The target is the bacterial molybdopterin synthase sulfur carrier subunit.

Target sequence: MMSKIRTTIKFFASMKDAIGERERTVLLPEGSNVDYILKDLKNQYPKLAKMIDCSFIALNEEYALKHTLLKEGDSLAIIPPVSGG

Starting nanobody, numbered sequentially along the chain: QVQLVESGGGLVQAGGSLRLSCAASGRITSNDILAWFRQAPGKEREFVAAVAGNGYAKYADSVKGRFTISRDNAKNTVFLQMNSLKPEDTAVYYCAALVFLGGYDDGRIYFYWGQGTQVTVSS

Predicted structure:
Amino acid sequence: MMSKIRTTIKFFASMKDAIGERERTVLLPEGSNVDYILKDLKNQYPKLAKMIDCSFIALNEEYALKHTLLKEGDSLAIIPPVSGG
Amino acid sequence: QVQLVESGGGLVQAGGSLRLSCAASGRITSNDILAWFRQAPGKEREFVAAVAGNGYAKYADSVKGRFTISRDNAKNTVFLQMNSLKPEDTAVYYCAALVFLGGYDDGRIYFYWGQGTQVTVSS
């Protein structure tokens, strides 16, 4: 039986405004990476695809690339390079 | 508080190059993002490029391949190398800092802006 991992996604600036949430907790298959989350968000919010592609990703307060593996309890910040409050 | 001072703007012929500099003073860390925006007459301010403390960079599609952003963390300075300039690149270029005062857990970002430097590209 394959387990799931819990990851908290934090939205900043215009990403937060567009999605209407400051953070969201998701359950992901073990072995998921950052790109898994980004693709899922683009599916949910197709009009945000370019904003997501331009965003910086911080995993546990370190900037990360899309292929970085996720672990139980990870915190992921999505930071678009635009003003948004 | 953060203060940002741009330099390097000017008049250049199409196809030419310019290098913008922005000196940041005050509390800047590697968690903060340094960026360039621009505003042409009659248009909204638009994103140009941004760079994180580890050197990861993002670019607007309109400048990708022509502009290169870089930063010197020791001097808190960000640069924008602009090559193959077009008249459409004419704008006031603003340096910006995206500052995370409470870290990522707080969810707050503070934006600081420079005064801007004019770039004019003549045909």

All structures here are computer models, and every effect on binding is predicted from them rather than measured.

## Variant 1: N54L

Problem: The starting nanobody is the baseline, the best design so far. Its N54, in CDR2, lies against target Y63. What does N54L do?

Solution: The change is predicted to be deleterious, and the baseline stays. The variant cannot be placed reliably on the target, so no contacts explain the result. This position may prefer a polar side chain.

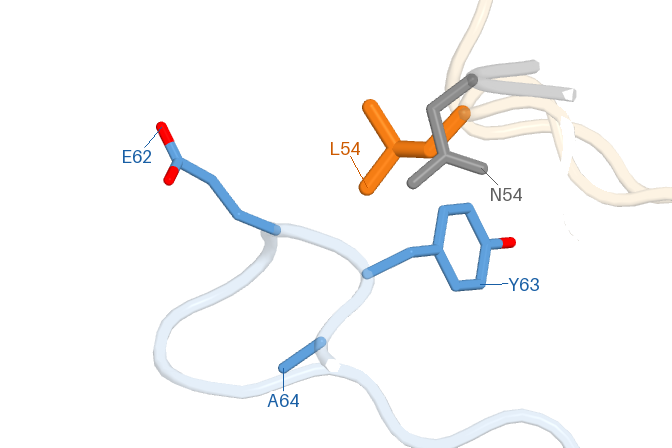
N54L laid onto the baseline pose near target E62, Y63 and A64, with the old side chain gray, the new one orange and target residues blue. In every panel, a dashed line is a polar contact in that particular model; the text follows the consensus of the predictions, so the two can differ.

## Variant 2: I109L

Problem: Binder I109, in CDR3, packs against target F12. How does I109L compare?

Solution: The predicted effect is neutral, so I109 is kept. Leucine only grazes target A13 and I79. The two side chains match in size and hydrophobicity, which may make the difference in shape tolerable.

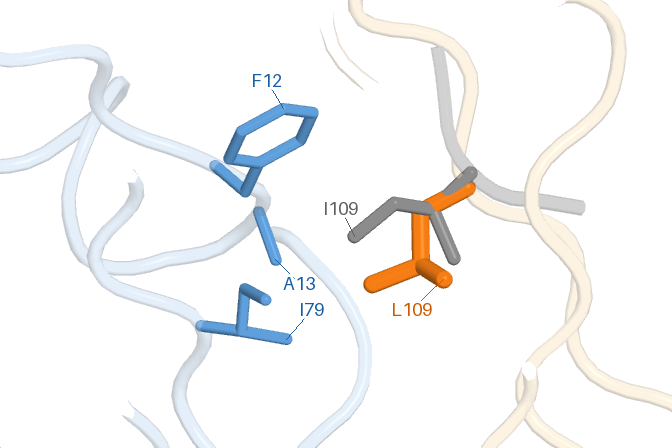
I109L with target F12, A13 and I79.

## Variant 3: D105Y

Problem: Binder D105, in CDR3, forms a salt bridge with target K10 and sits near the negatively charged target E61. What follows from D105Y?

Solution: The variant ranks level with the baseline and is not adopted. Tyrosine rests against both K10 and E61. The new packing and relief from charge repulsion plausibly offset the lost salt bridge.

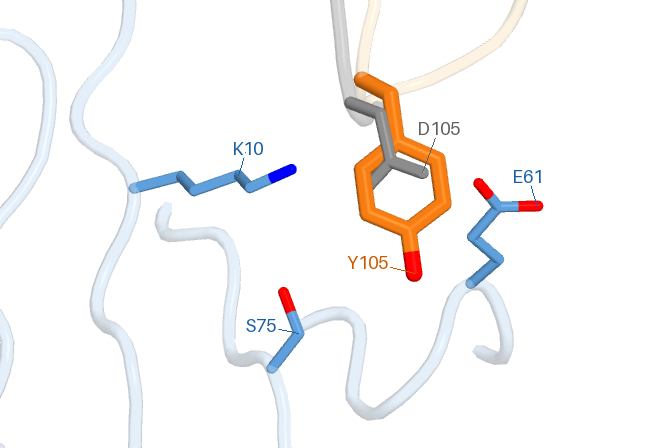
D105Y with target K10, E61 and S75.

## Variant 4: Y56L

Problem: Binder Y56, in CDR2, covers target Y63, A64 and L65. How does Y56L fare?

Solution: The change is predicted to be neutral, and Y56 remains. Leucine leaves those residues and contacts target F56 instead. One hydrophobic contact seems to stand in for another, suggesting that the ring is dispensable.

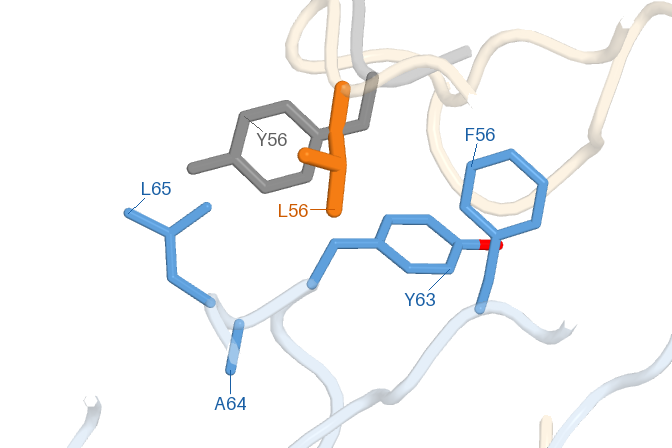
Y56L with target F56, Y63, A64 and L65.

## Variant 5: N31D

Problem: Binder N31, in CDR1, hydrogen-bonds through its backbone to target Y63. What is the effect of N31D?

Solution: The variant ranks lower and is set aside. Aspartate makes no consistent contact with the target. Its shape is close to that of asparagine, so the added negative charge is the likely cause.

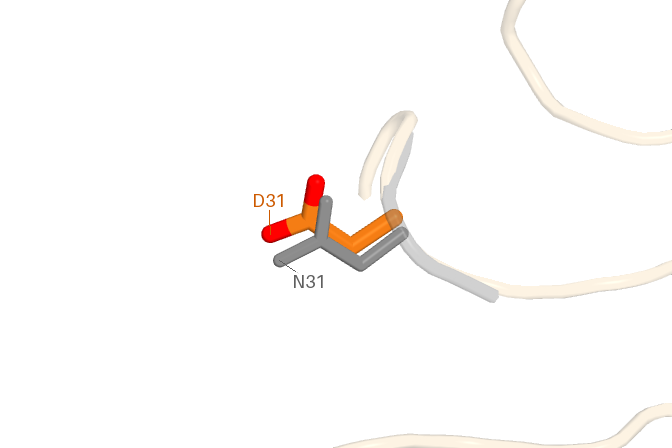
N31D with the old binder laid onto the new pose, where no target residue is close enough to be drawn.

## Variant 6: G107Y

Problem: Binder G107, in CDR3, only brushes target F12 and K16. What happens with G107Y?

Solution: The predicted effect is positive, and this variant becomes the baseline. Tyrosine lies against target K10, R22 and E23 and hydrogen-bonds to E23, while binder Y104 gains contact with target F12. Tyrosine probably suits this charged patch because its ring can pack along long side chains while its hydroxyl can pair with polar groups.

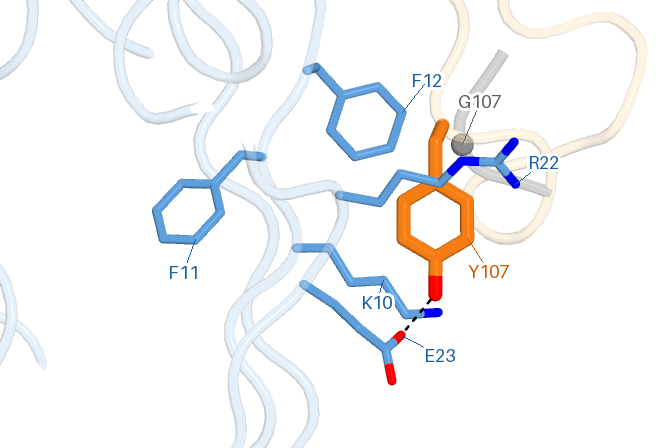
G107Y with target K10, F11, F12, R22 and E23.

## Variant 7: F111L

Problem: Binder F111, in CDR3, sits against target V82 and S83, near the C-terminus. How does F111L rank?

Solution: It ranks below the baseline, so F111 stays. Leucine still touches S83 but loses V82. The larger ring appears necessary to reach that hydrophobic partner.

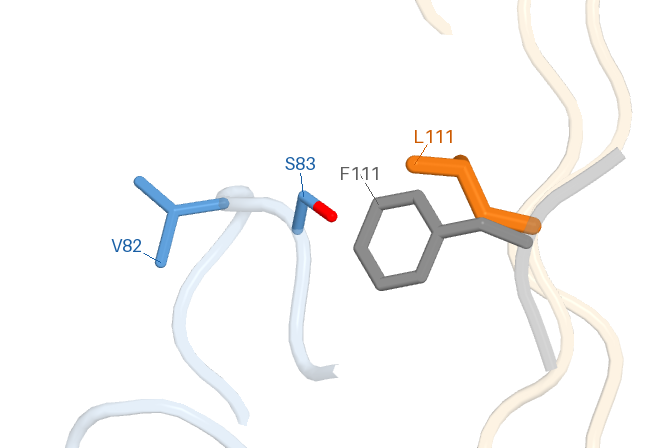
F111L with target V82 and S83.

## Variant 8: N31D

Problem: With Y107 now in the binder, CDR1 residue N31 still makes its backbone hydrogen bond to target Y63. What does N31D do in this setting?

Solution: The predicted effect is again negative, and N31 is retained. This time the backbone bond survives, so its loss cannot account for both results. Charge remains the likelier explanation, perhaps through repulsion from nearby target E61.

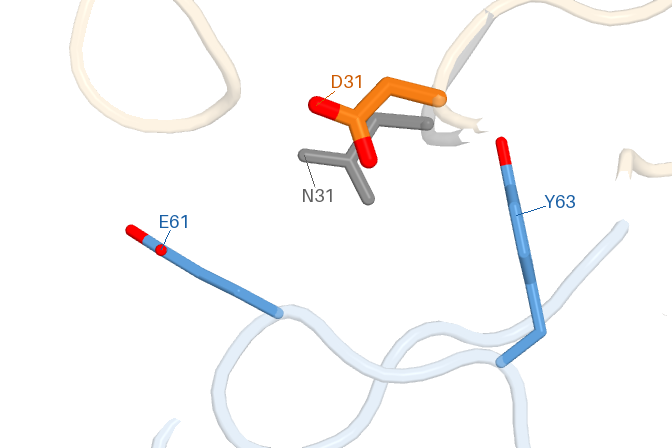
N31D with target E61 and Y63.

## Variant 9: F100Y

Problem: Binder F100, in CDR3, now contacts target F12 and I79. What comes of F100Y?

Solution: The change is predicted to be deleterious and is dropped. Tyrosine has no stable target contact. Binder I109 picks up target I79, but binder Y104 loses its hydrogen bond to target Y63. The added hydroxyl may be too polar or too bulky for this hydrophobic spot.

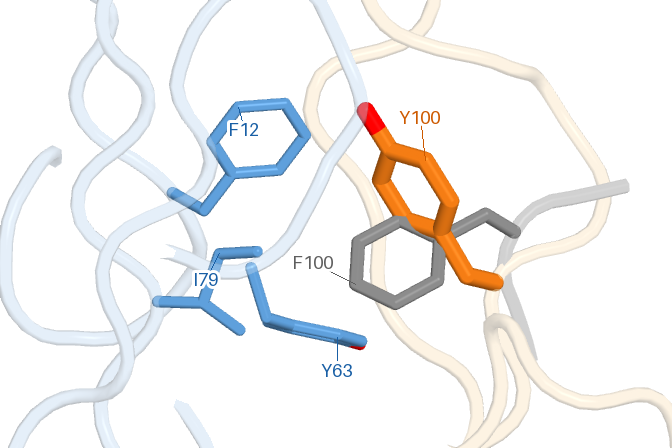
F100Y with target F12, Y63 and I79.

## Variant 10: A50F

Problem: Binder A50, in CDR2, packs against target F56. How does the interface respond to A50F?

Solution: The variant ranks far lower, leaving the baseline unchanged. The model finds no dependable binding pose. Alanine already reaches F56, so there is probably no room for a ring between the two proteins.

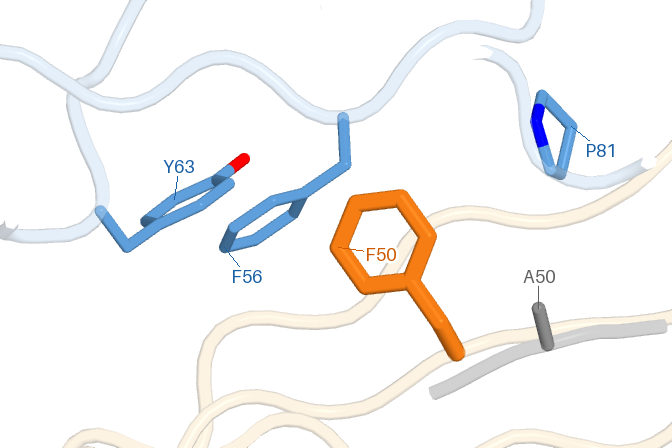
A50F with target F56, Y63 and P81.

## Variant 11: I33V

Problem: Binder I33, in CDR1, touches both target F56 and Y63. What does I33V do?

Solution: The predicted effect is negative, so I33 stays. Valine keeps F56 but no longer reaches Y63. The extra carbon of isoleucine seems to let it span the two rings.

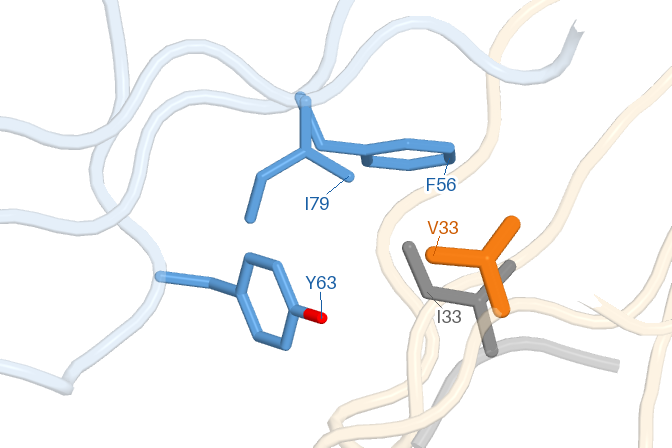
I33V with target F56, Y63 and I79.

## Variant 12: Y56H

Problem: Binder Y56 lies across target Y63, A64 and L65 in the baseline. How does Y56H compare?

Solution: The change is predicted to be strongly deleterious and is discarded. No trustworthy pose emerges, so the cause is uncertain. Since leucine was tolerated, the penalty may come from something particular to the polar imidazole ring rather than from losing tyrosine.

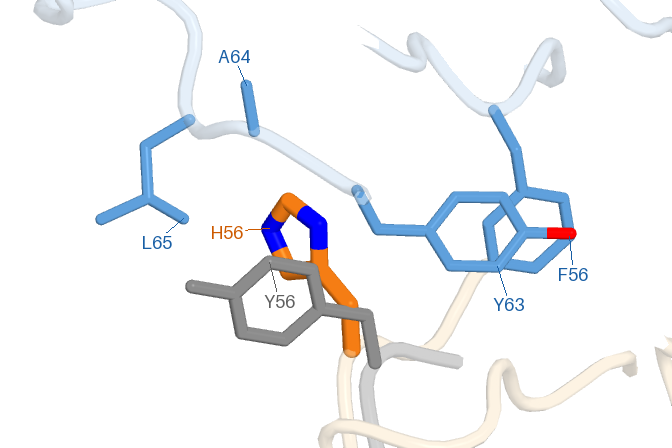
Y56H with target F56, Y63, A64 and L65.

## Variant 13: F100V

Problem: Binder F100 rests on target F12 and I79. What is the effect of F100V?

Solution: The variant ranks about the same, and the baseline stands. Valine keeps both partners. Binder Y107 gains a backbone-to-backbone hydrogen bond with target A13, and binder I109 gains target A13 and I79, but binder Y56 loses target Y63 and A64. Gains in CDR3 may cancel losses in CDR2.

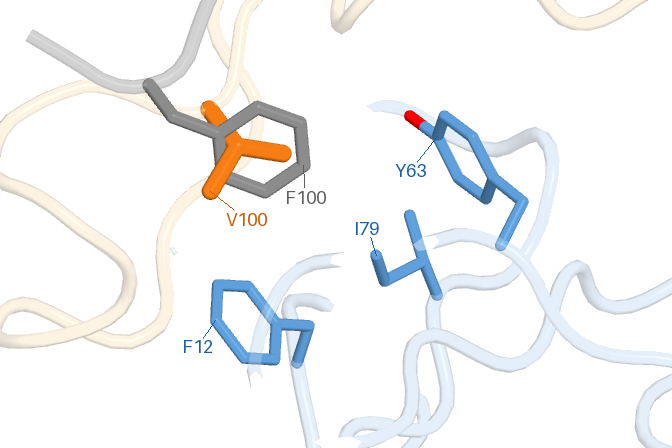
F100V with target F12, Y63 and I79.

## Variant 14: F100L

Problem: Binder F100 still has target F12 and I79 as its partners. How does F100L fare?

Solution: The change is predicted to be beneficial and joins G107Y in the baseline. Leucine contacts only F12, and its neighbors rearrange. Binder Y104 gives up its hydrogen bond to target Y63 and its contact with target I79, but gains a backbone hydrogen bond to target K10. Binder Y107 adds contact with target K16 and the backbone bond to target A13.

A medium-sized aliphatic side chain may let CDR3 settle more closely. Valine also allowed the A13 bond, so that bond alone does not explain the gain.

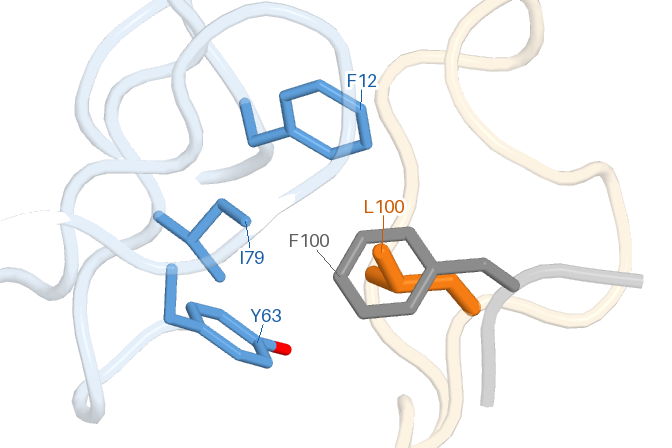
F100L with target F12, Y63 and I79.

## Variant 15: Y56S

Problem: In the new baseline, binder Y56 again meets target Y63, A64 and L65. What happens with Y56S?

Solution: The predicted effect is neutral, and the change is not kept. Serine only skims target F56 and L65, while binder D61 forms a new salt bridge with target K50. That bridge may compensate for the lost packing. The result also suggests that polarity alone does not explain the histidine penalty.

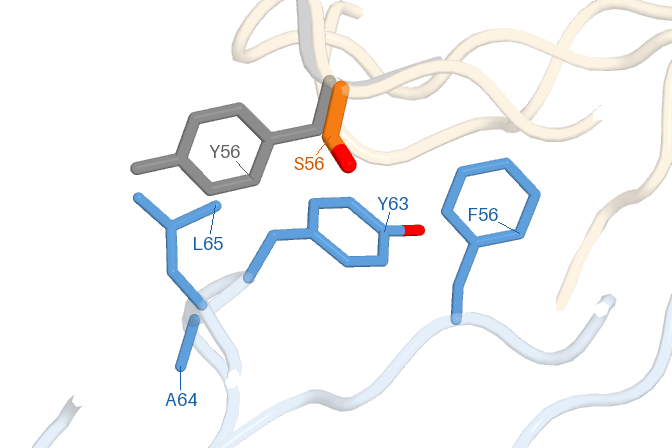
Y56S with target F56, Y63, A64 and L65.

## Variant 16: Y107T

Problem: Binder Y107 packs against target K10, K16 and R22, hydrogen-bonds to target E23, and pairs its backbone with that of target A13. How does Y107T rank?

Solution: It ranks lower, so Y107 remains. Threonine keeps A13 and R22 and touches target F11 and F12, but loses K10, K16 and the E23 bond. Binder F47 also loses target C54, and binder I109 loses target P80. Threonine is probably too short to span the charged patch.

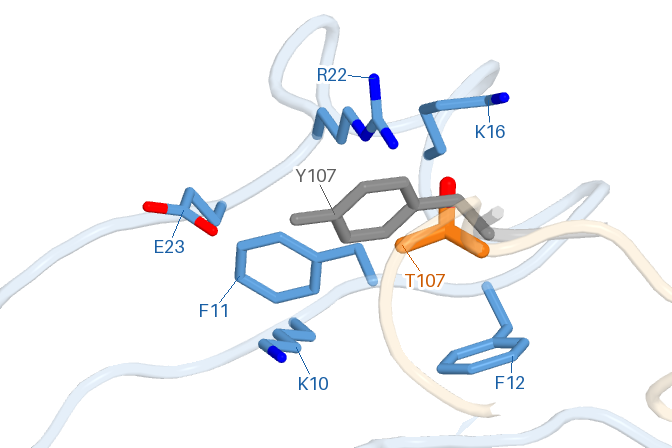
Y107T with target K10, F11, F12, K16, R22 and E23.

## Variant 17: Y56I

Problem: Binder Y56 continues to pack against target Y63, A64 and L65. What does Y56I do?

Solution: The variant ranks higher and becomes the baseline. Isoleucine holds all of those contacts and adds target F56. Its branching close to the backbone may fit this surface especially well, since leucine, in an earlier baseline, packed only against F56.

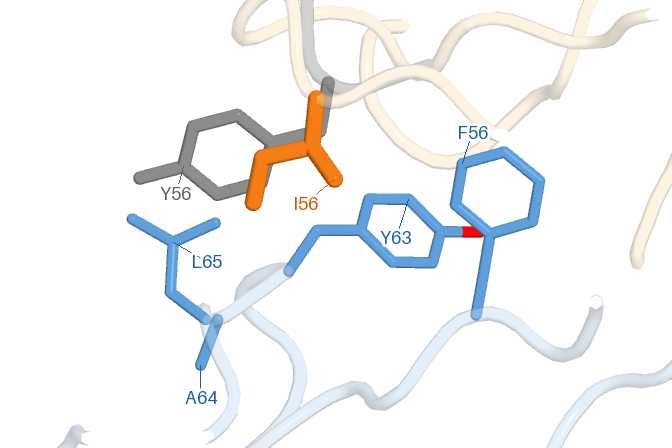
Y56I with target F56, Y63, A64 and L65.

## What the target wants

The best design carries Y56I+F100L+G107Y. It ranks far higher than the starting nanobody, and its interface is predicted with confidence.

Final sequence: QVQLVESGGGLVQAGGSLRLSCAASGRITSNDILAWFRQAPGKEREFVAAVAGNGIAKYADSVKGRFTISRDNAKNTVFLQMNSLKPEDTAVYYCAALVLLGGYDDYRIYFYWGQGTQVTVSS

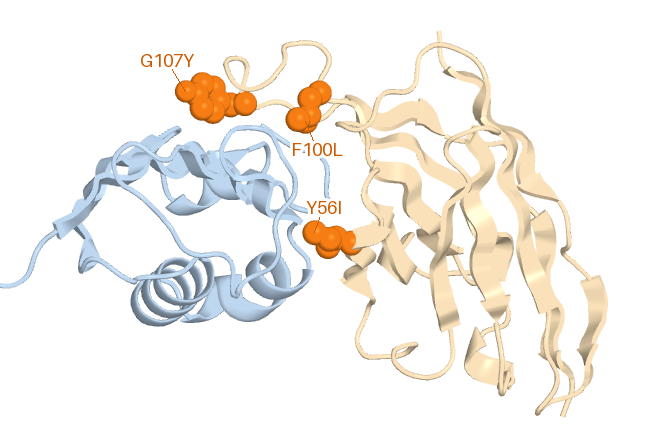
The final complex, with the target pale blue, the binder pale orange and the side chains of Y56I+F100L+G107Y as orange spheres.

Around target F56 and Y63, the predictions favor closely fitted aliphatic side chains. Isoleucine at binder positions 33 and 56 reaches both rings, with the small binder residues A50 and A52 alongside. Binder N31 and N54 hydrogen-bond to Y63 in the final model, and each ranks above the replacement tried.

Around target F12, they favor leucine at binder position 100, supported by binder Y104 and I109, although position 109 also tolerates leucine. The charged patch of target K10, K16, R22 and E23 is best served, among the residues tried, by tyrosine at binder position 107. Binder position 105 accepts either aspartate or tyrosine beside target K10, and target V82 and S83 favor the ring of binder F111.

The predictions weigh most heavily against a bulky ring at binder position 50 and histidine at 56. They also disfavor negative charge at 31, leucine at 54, tyrosine at 100, and smaller side chains at 33, 107 and 111.